# Fitting a nanobody to a bacterial Rieske protein

A tryptophan sits on a strand of this bacterial Rieske (2Fe-2S) protein, in a site that mixes nonpolar side chains with charged ones. The binder modelled against it was a 117-residue nanobody. Every structure and binding verdict here is a computed prediction, not a measurement.

Target sequence: MSEFVAVAQADSVAEGEGRTVEVRGRRFALWRVEGAFHAIDDACPHRGGPLGAGVLQDGRVHCPLHGWAFDPRTGACLSNPERPVACYPTKVEDGVVWIDLQSSQNV

Starting nanobody: EVQLVESGGGLVQPGRSLTLSCAASGSISSTDLMGWYRQAPGKQRELVAAINEDVTLYADSVKGRFTISRDNAKNSIYLQMNSLRPEDTALYYCARYIRGSTIRSYWGQGTQVTVSS

Predicted complex (target, then binder):
Amino acid sequence: MSEFVAVAQADSVAEGEGRTVEVRGRRFALWRVEGAFHAIDDACPHRGGPLGAGVLQDGRVHCPLHGWAFDPRTGACLSNPERPVACYPTKVEDGVVWIDLQSSQNV
Amino acid sequence: EVQLVESGGGLVQPGRSLTLSCAASGSISSTDLMGWYRQAPGKQRELVAAINEDVTLYADSVKGRFTISRDNAKNSIYLQMNSLRPEDTALYYCARYIRGSTIRSYWGQGTQVTVSS
Repeated sequence: MSEFVAVAQADSVAEGEGRTVEVRGRRFALWRVEGAFHAIDDACPHRGGPLGAGVLQDGRVHCPLHGWAFDPRTGACLSNPERPVACYPTKVEDGVVWIDLQSSQNV
Repeated sequence: EVQLVESGGGLVQPGRSLTLSCAASGSISSTDLMGWYRQAPGKQRELVAAINEDVTLYADSVKGRFTISRDNAKNSIYLQMNSLRPEDTALYYCARYIRGSTIRSYWGQGTQVTVSS
């Protein structure tokens, strides 16, 4: 079942930027790409690097520790396809970014 | 049906403070996002601050000057506005968002804040 929770004000994330957000003890990497917001788990499955503190290059989020690359739209890991991260549907309503904590599957 | 009533607006000089209040007519879940929005003449309505049990959010333009708070026992939220500036002049609305598979919003009628000499 969908459960949208507020996580950030939309203007706090510029195009091409990301940040780590925390809600209910869980950390998410929130990225703004081509005008849309995308939310994935913050912890890189390699060594736990914060994906919200990474770099967006060619549409891919690179972990700041070892540069593993993730598609923020799907959670797919391009550096190791066996190690994706969960991604979560997002909405923007009245300047607030909401994510659905009932994540879509990474398949 | 829960109604939202704002109060505390007025005319103040720059640099002064105001506190806005928003009272709900009935019980409000702690998970509902409640917040303050403002709209100046000729501009789009913009978020000022919002709060629920999970987050406290502020527009960048008010960080460090405004503080939102919530009193669950009184079904109320407050906006402490310090160091007011002429650009804070606007009609301030209270809003309530109910979580679920869709995001539904409910709004008060607004209270006017005017910052001018």

Numbering is sequential along each chain, with no antibody scheme. In the starting model, that tryptophan, target W98, touched binder L33 in CDR1 and Y97 and I103 in CDR3. A script made each design by editing the baseline, meaning the best nanobody so far.

## 1. D54A

So here's the deal with the D54A variant: it was predicted to bind far worse than the starting baseline. In CDR2, binder D54 had rested against target V23 and R24, forming a salt bridge with the arginine. Alanine cannot pair with a charge, which may be why no reliable pose emerged.

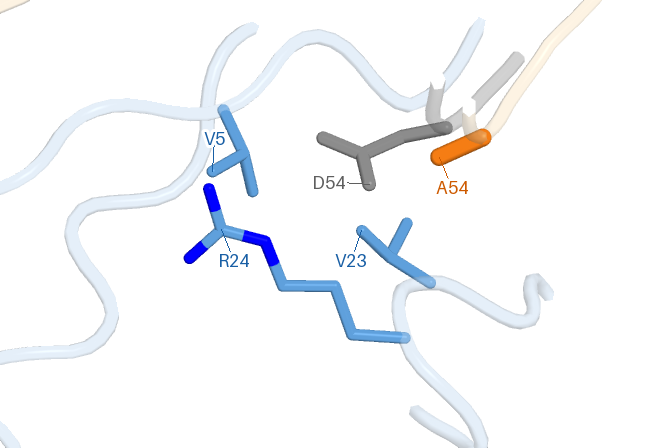
D54A beside target V5, V23 and R24, with the old side chain gray, the new one orange and target residues blue. In every panel, a dashed line is a polar contact in that particular model; some don't hold up in repeat predictions, and the text doesn't count them.

## 2. Y97Q, R99E and I103P

The binder bearing Y97Q, R99E and I103P was predicted to stick better than the baseline, and all three CDR3 edits were carried forward. Binder R99 had paired with target E3 but sat near the positive R24. E99 instead formed a salt bridge with that arginine and touched target V5. Binder Q97 kept the tyrosine's contact with target W98 but lost its hydrogen bond and packing with D94, while binder P103 held target F4, K91 and W98 and let go of E93.

Among other shifts, binder S105 gained a hydrogen bond to target D94, and binder Y58 and D60 lost theirs to target Q9. Turning repulsion at target R24 into attraction plausibly helped, but no edit was tested alone.

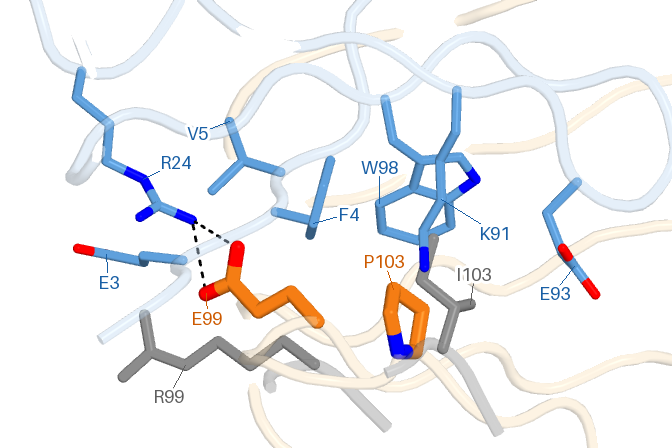
R99E and I103P among target E3, F4, V5, R24, K91, E93 and W98.

## 3. Q97H

With Q97H, binding was likely to be poorer than with the new baseline. The histidine still met target W98 and also reached D94, while binder V55 lost target V7. A rigid ring may fit less comfortably than glutamine, though the contacts give no clear explanation.

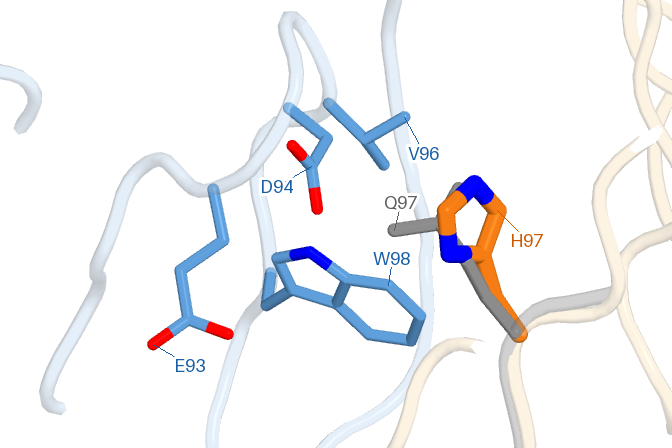
Q97H near target E93, D94, V96 and W98.

## 4. L57G

L57G was likely a large setback. Binder L57, in CDR2, had leaned on target A8, and the glycine variant could not be placed with confidence. Removing the side chain takes away nonpolar packing and loosens the backbone, and either could have mattered.

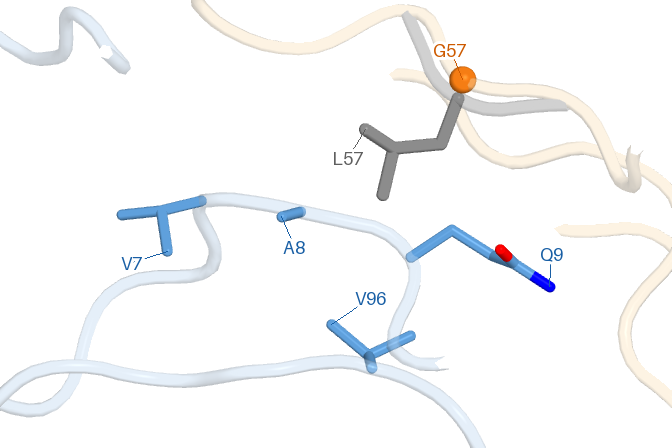
L57G laid onto the baseline's pose, by target V7, A8, Q9 and V96.

## 5. G100W

The G100W variant was expected to bind far less tightly than the baseline. Binder G100 had joined CDR3 to target F4 through a hydrogen bond between backbones. Tryptophan lay against target E3 instead, and binder P103 lost target F4 and K91, suggesting that the bulky ring displaced the loop.

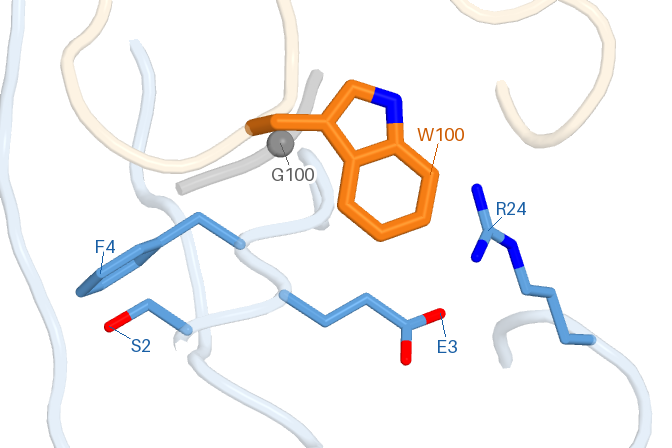
G100W with target S2, E3, F4 and R24.

## 6. Q97E

Next came Q97E, and the result was a far looser predicted binder than the baseline. Binder Q97 had touched target W98, whereas the glutamate variant found no convincing pose. The two side chains are nearly the same shape, which points to the added negative charge, probably unwelcome near target E93 and D94.

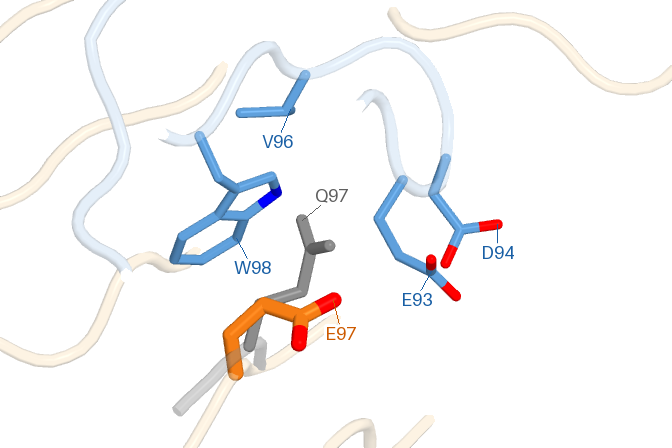
Q97E laid onto the baseline's pose, by target E93, D94, V96 and W98.

## 7. L57I, Y58L and G100N

Here's the deal with L57I, Y58L and G100N: together they weakened predicted binding. Binder I57 still met target A8, and position 58 still only grazed target Q9. Binder N100 lost glycine's backbone hydrogen bond to target F4. That is a plausible cause, although the two CDR2 edits may have contributed.

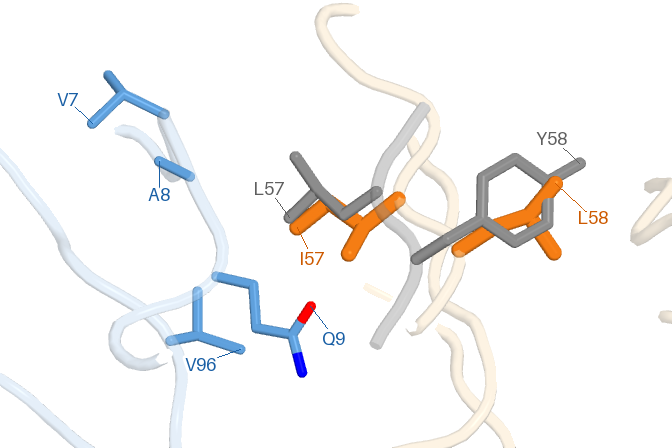
L57I and Y58L beside target V7, A8, Q9 and V96.

## 8. E99D

The binder bearing E99D was predicted to stick worse than the baseline. Aspartate kept the salt bridge to target R24 but traded contact with V5 for W98, and binder D54 stopped packing against that arginine. With the charge unchanged, glutamate's extra carbon of reach seems to have been useful.

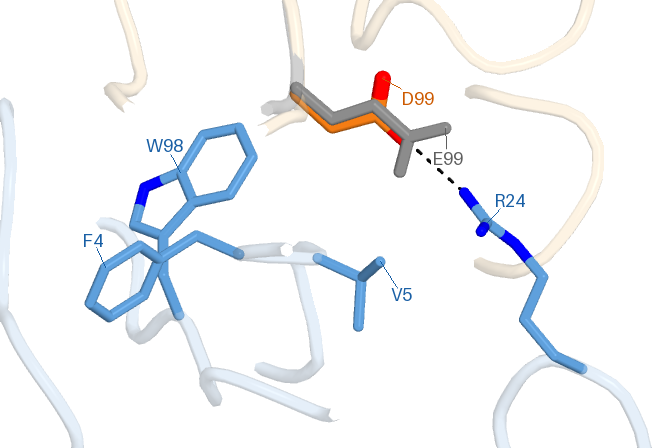
E99D among target F4, V5, R24 and W98.

## 9. V55T, L57V and Y58W

With V55T, L57V and Y58W, binding was likely to be far poorer. These CDR2 positions had lain along target V7, A8 and, faintly, Q9, but the variant had no dependable pose. Added polarity at 55, shorter reach at 57 and bulk at 58 arrived together, so their effects cannot be separated.

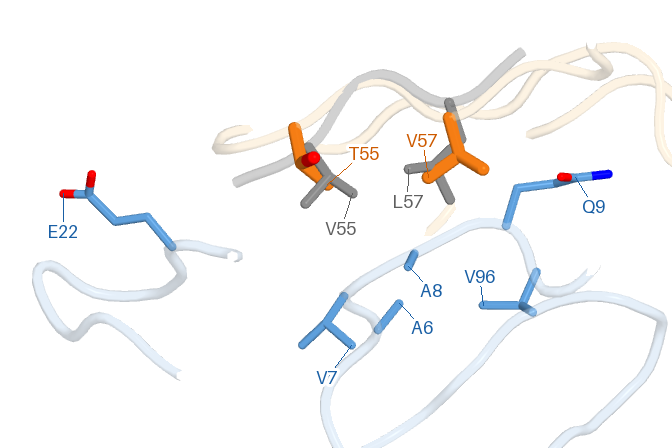
V55T and L57V laid onto the baseline's pose, near target A6, V7, A8, Q9 and V96.

## 10. Q97D

Q97D was likely a major setback. Where binder Q97 had rested on target W98, aspartate left the whole pose uncertain. This echoed glutamate and strengthened the inference that target E93 and D94 disfavor another acid nearby.

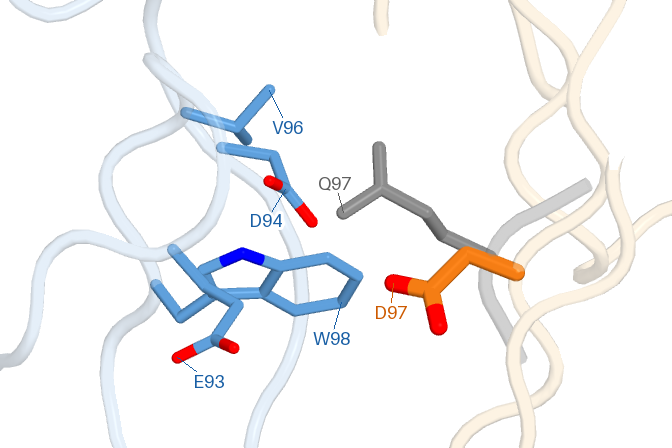
Q97D laid onto the baseline's pose, by target E93, D94, V96 and W98.

## 11. P103I

The P103I variant was expected to bind more tightly than the baseline, and it became the new one. Restoring the starting isoleucine kept contact with target F4, K91 and W98 and recovered E93, although binder S105 lost its hydrogen bond to target D94. The larger, branched side chain probably covered this patch more fully than proline. Binder Q97 and E99 stayed in place.

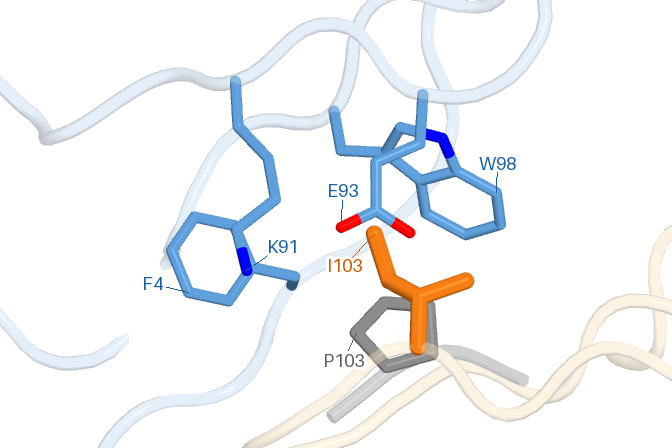
P103I against target F4, K91, E93 and W98.

## 12. D54E, L57I and G100S

This design combined D54E, L57I and G100S, and the result was a far looser predicted binder than the new baseline. Binder D54 had paired with target R24, binder L57 had covered target A8, Q9 and V96, and binder G100 had hydrogen-bonded to target F4. No trustworthy pose remained. Glutamate's extra length might have misplaced the charge at 54, but that edit was not isolated.

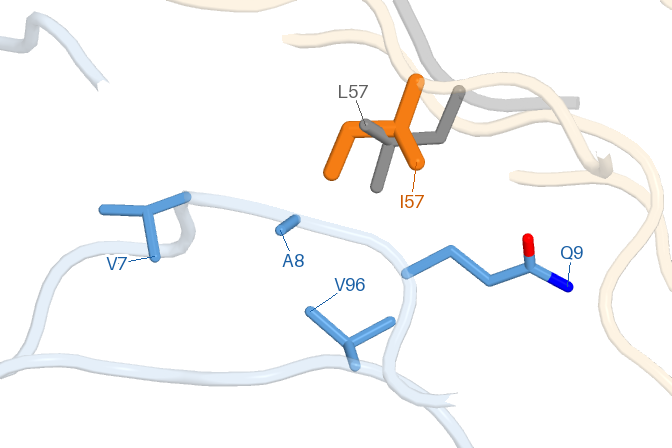
L57I beside target V7, A8, Q9 and V96.

## 13. T31Q, L33F and S101L

So here's the deal with T31Q, L33F and S101L: predicted binding was far worse. Binder T31 had only brushed target R24, but binder L33 had nestled against target A6, V96 and W98, and binder S101 had shared a backbone hydrogen bond with target S2. All three side chains grew, so crowding could explain the lack of a clear pose.

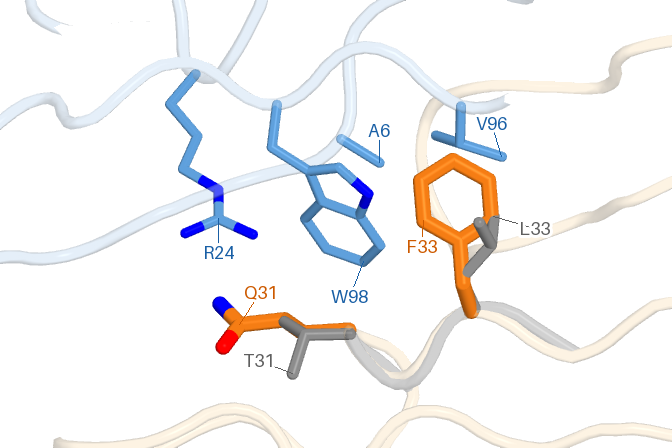
L33F and T31Q laid onto the baseline's pose, near target A6, R24, V96 and W98.

## 14. L33Y

The binder bearing L33Y was predicted to stick far worse than the baseline. Leucine had fitted the nonpolar patch of target A6, V96 and W98, while the tyrosine variant could not be reliably placed. Its ring may have been too large, or its hydroxyl too polar.

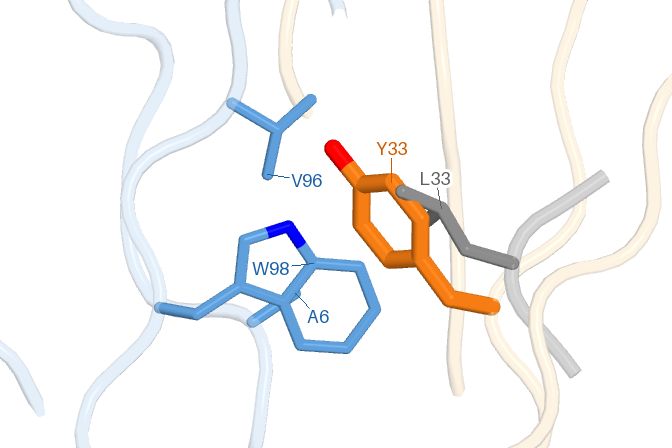
L33Y facing target A6, V96 and W98.

## 15. A59T

With A59T, binding was likely to be comparable, and the baseline was kept. Both alanine and threonine at this CDR2 position just skimmed target Q9, so the added hydroxyl and methyl presumably had little to act on.

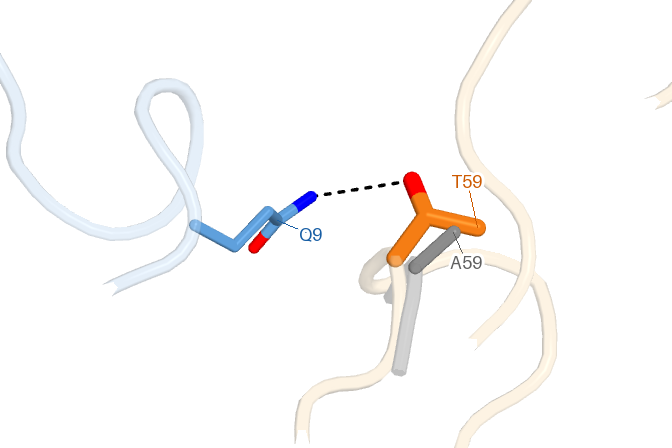
A59T next to target Q9.

## 16. Y58L, G100S and S101G

Y58L, G100S and S101G together were likely a setback. Binder position 58 stayed at the fringe of target Q9, while binder positions 100 and 101 lost their backbone hydrogen bonds to target F4 and S2 and made no lasting contact. New hydrogen bonds elsewhere, to target Q9 and E93, apparently did not compensate.

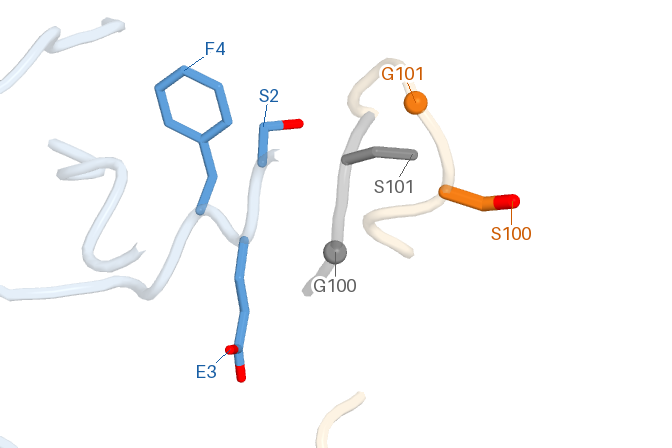
S101G and G100S along target S2, E3 and F4.

## 17. I103L

The I103L variant was expected to bind less tightly than the baseline. Leucine kept target K91, E93 and W98 but lost F4. The two side chains are the same size and branch at different carbons, so shape seems to have made the difference.

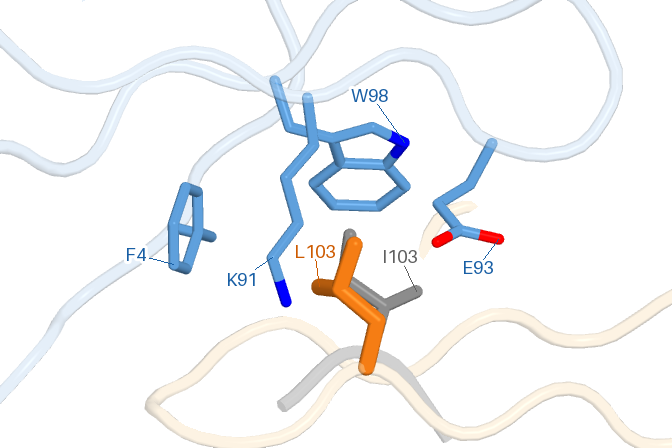
I103L against target F4, K91, E93 and W98.

## 18. L33F

Here L33F was evaluated alone, giving a far looser predicted binder than the baseline. Leucine's packing against target A6, V96 and W98 gave way to an uncertain pose. Phenylalanine lacks tyrosine's hydroxyl, so the ring itself was probably the trouble in both.

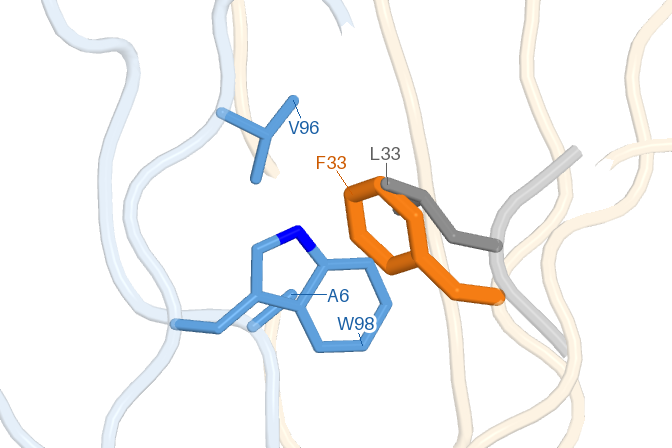
L33F facing target A6, V96 and W98.

## 19. L33I, E99I and I103P

Here's the deal with L33I, E99I and I103P: the variant was predicted to bind far worse. The edits reshaped the side chain facing target A6, V96 and W98, removed an acid paired with target R24, and brought back the less favored proline. Without a credible pose or separate tests of the first two, the blame cannot be divided.

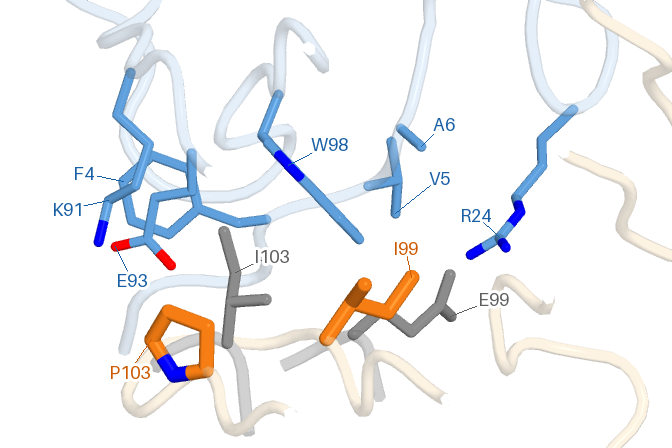
E99I and I103P laid onto the baseline's pose, near target F4, V5, R24, K91, E93 and W98.

## The best design

Design 11 was the best overall. It differed from the start only by Y97Q and R99E and was predicted to bind far better, with moderate confidence in the modelled interface.

Final nanobody: EVQLVESGGGLVQPGRSLTLSCAASGSISSTDLMGWYRQAPGKQRELVAAINEDVTLYADSVKGRFTISRDNAKNSIYLQMNSLRPEDTALYYCARQIEGSTIRSYWGQGTQVTVSS

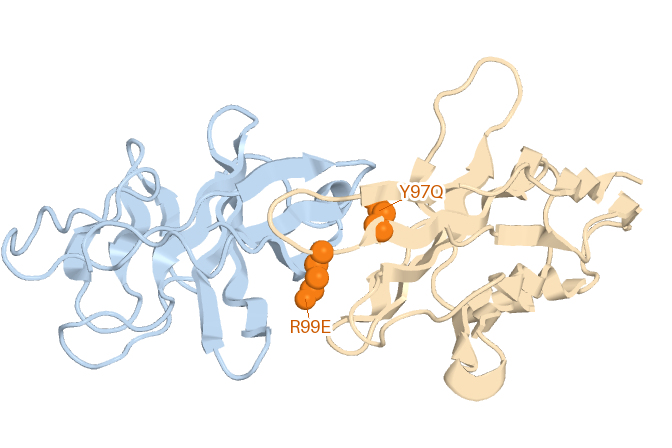
The final complex, with the target pale blue, the binder pale orange and the side chains changed by Y97Q and R99E as orange spheres.

## What this target wants

The predictions favor a close fit around target W98: binder leucine at 33, neutral glutamine at 97 and isoleucine at 103. They also favor two acids, binder D54 and E99, paired with target R24, with glutamate preferred to aspartate at 99. Binder L57 supplies nonpolar packing around target A8, while binder G100 and S101 hydrogen-bond to the backbone of target F4 and S2. In the framework, binder Y37, R45 and W107 meet target D94, though none was varied.

The same predictions argue against aromatic rings at binder position 33, acids or histidine at 97, stripping back the side chains at 54 or 57, and bulk at 100. Even swapping isoleucine for leucine at 103 carried a predicted cost, whereas peripheral position 59 tolerated threonine.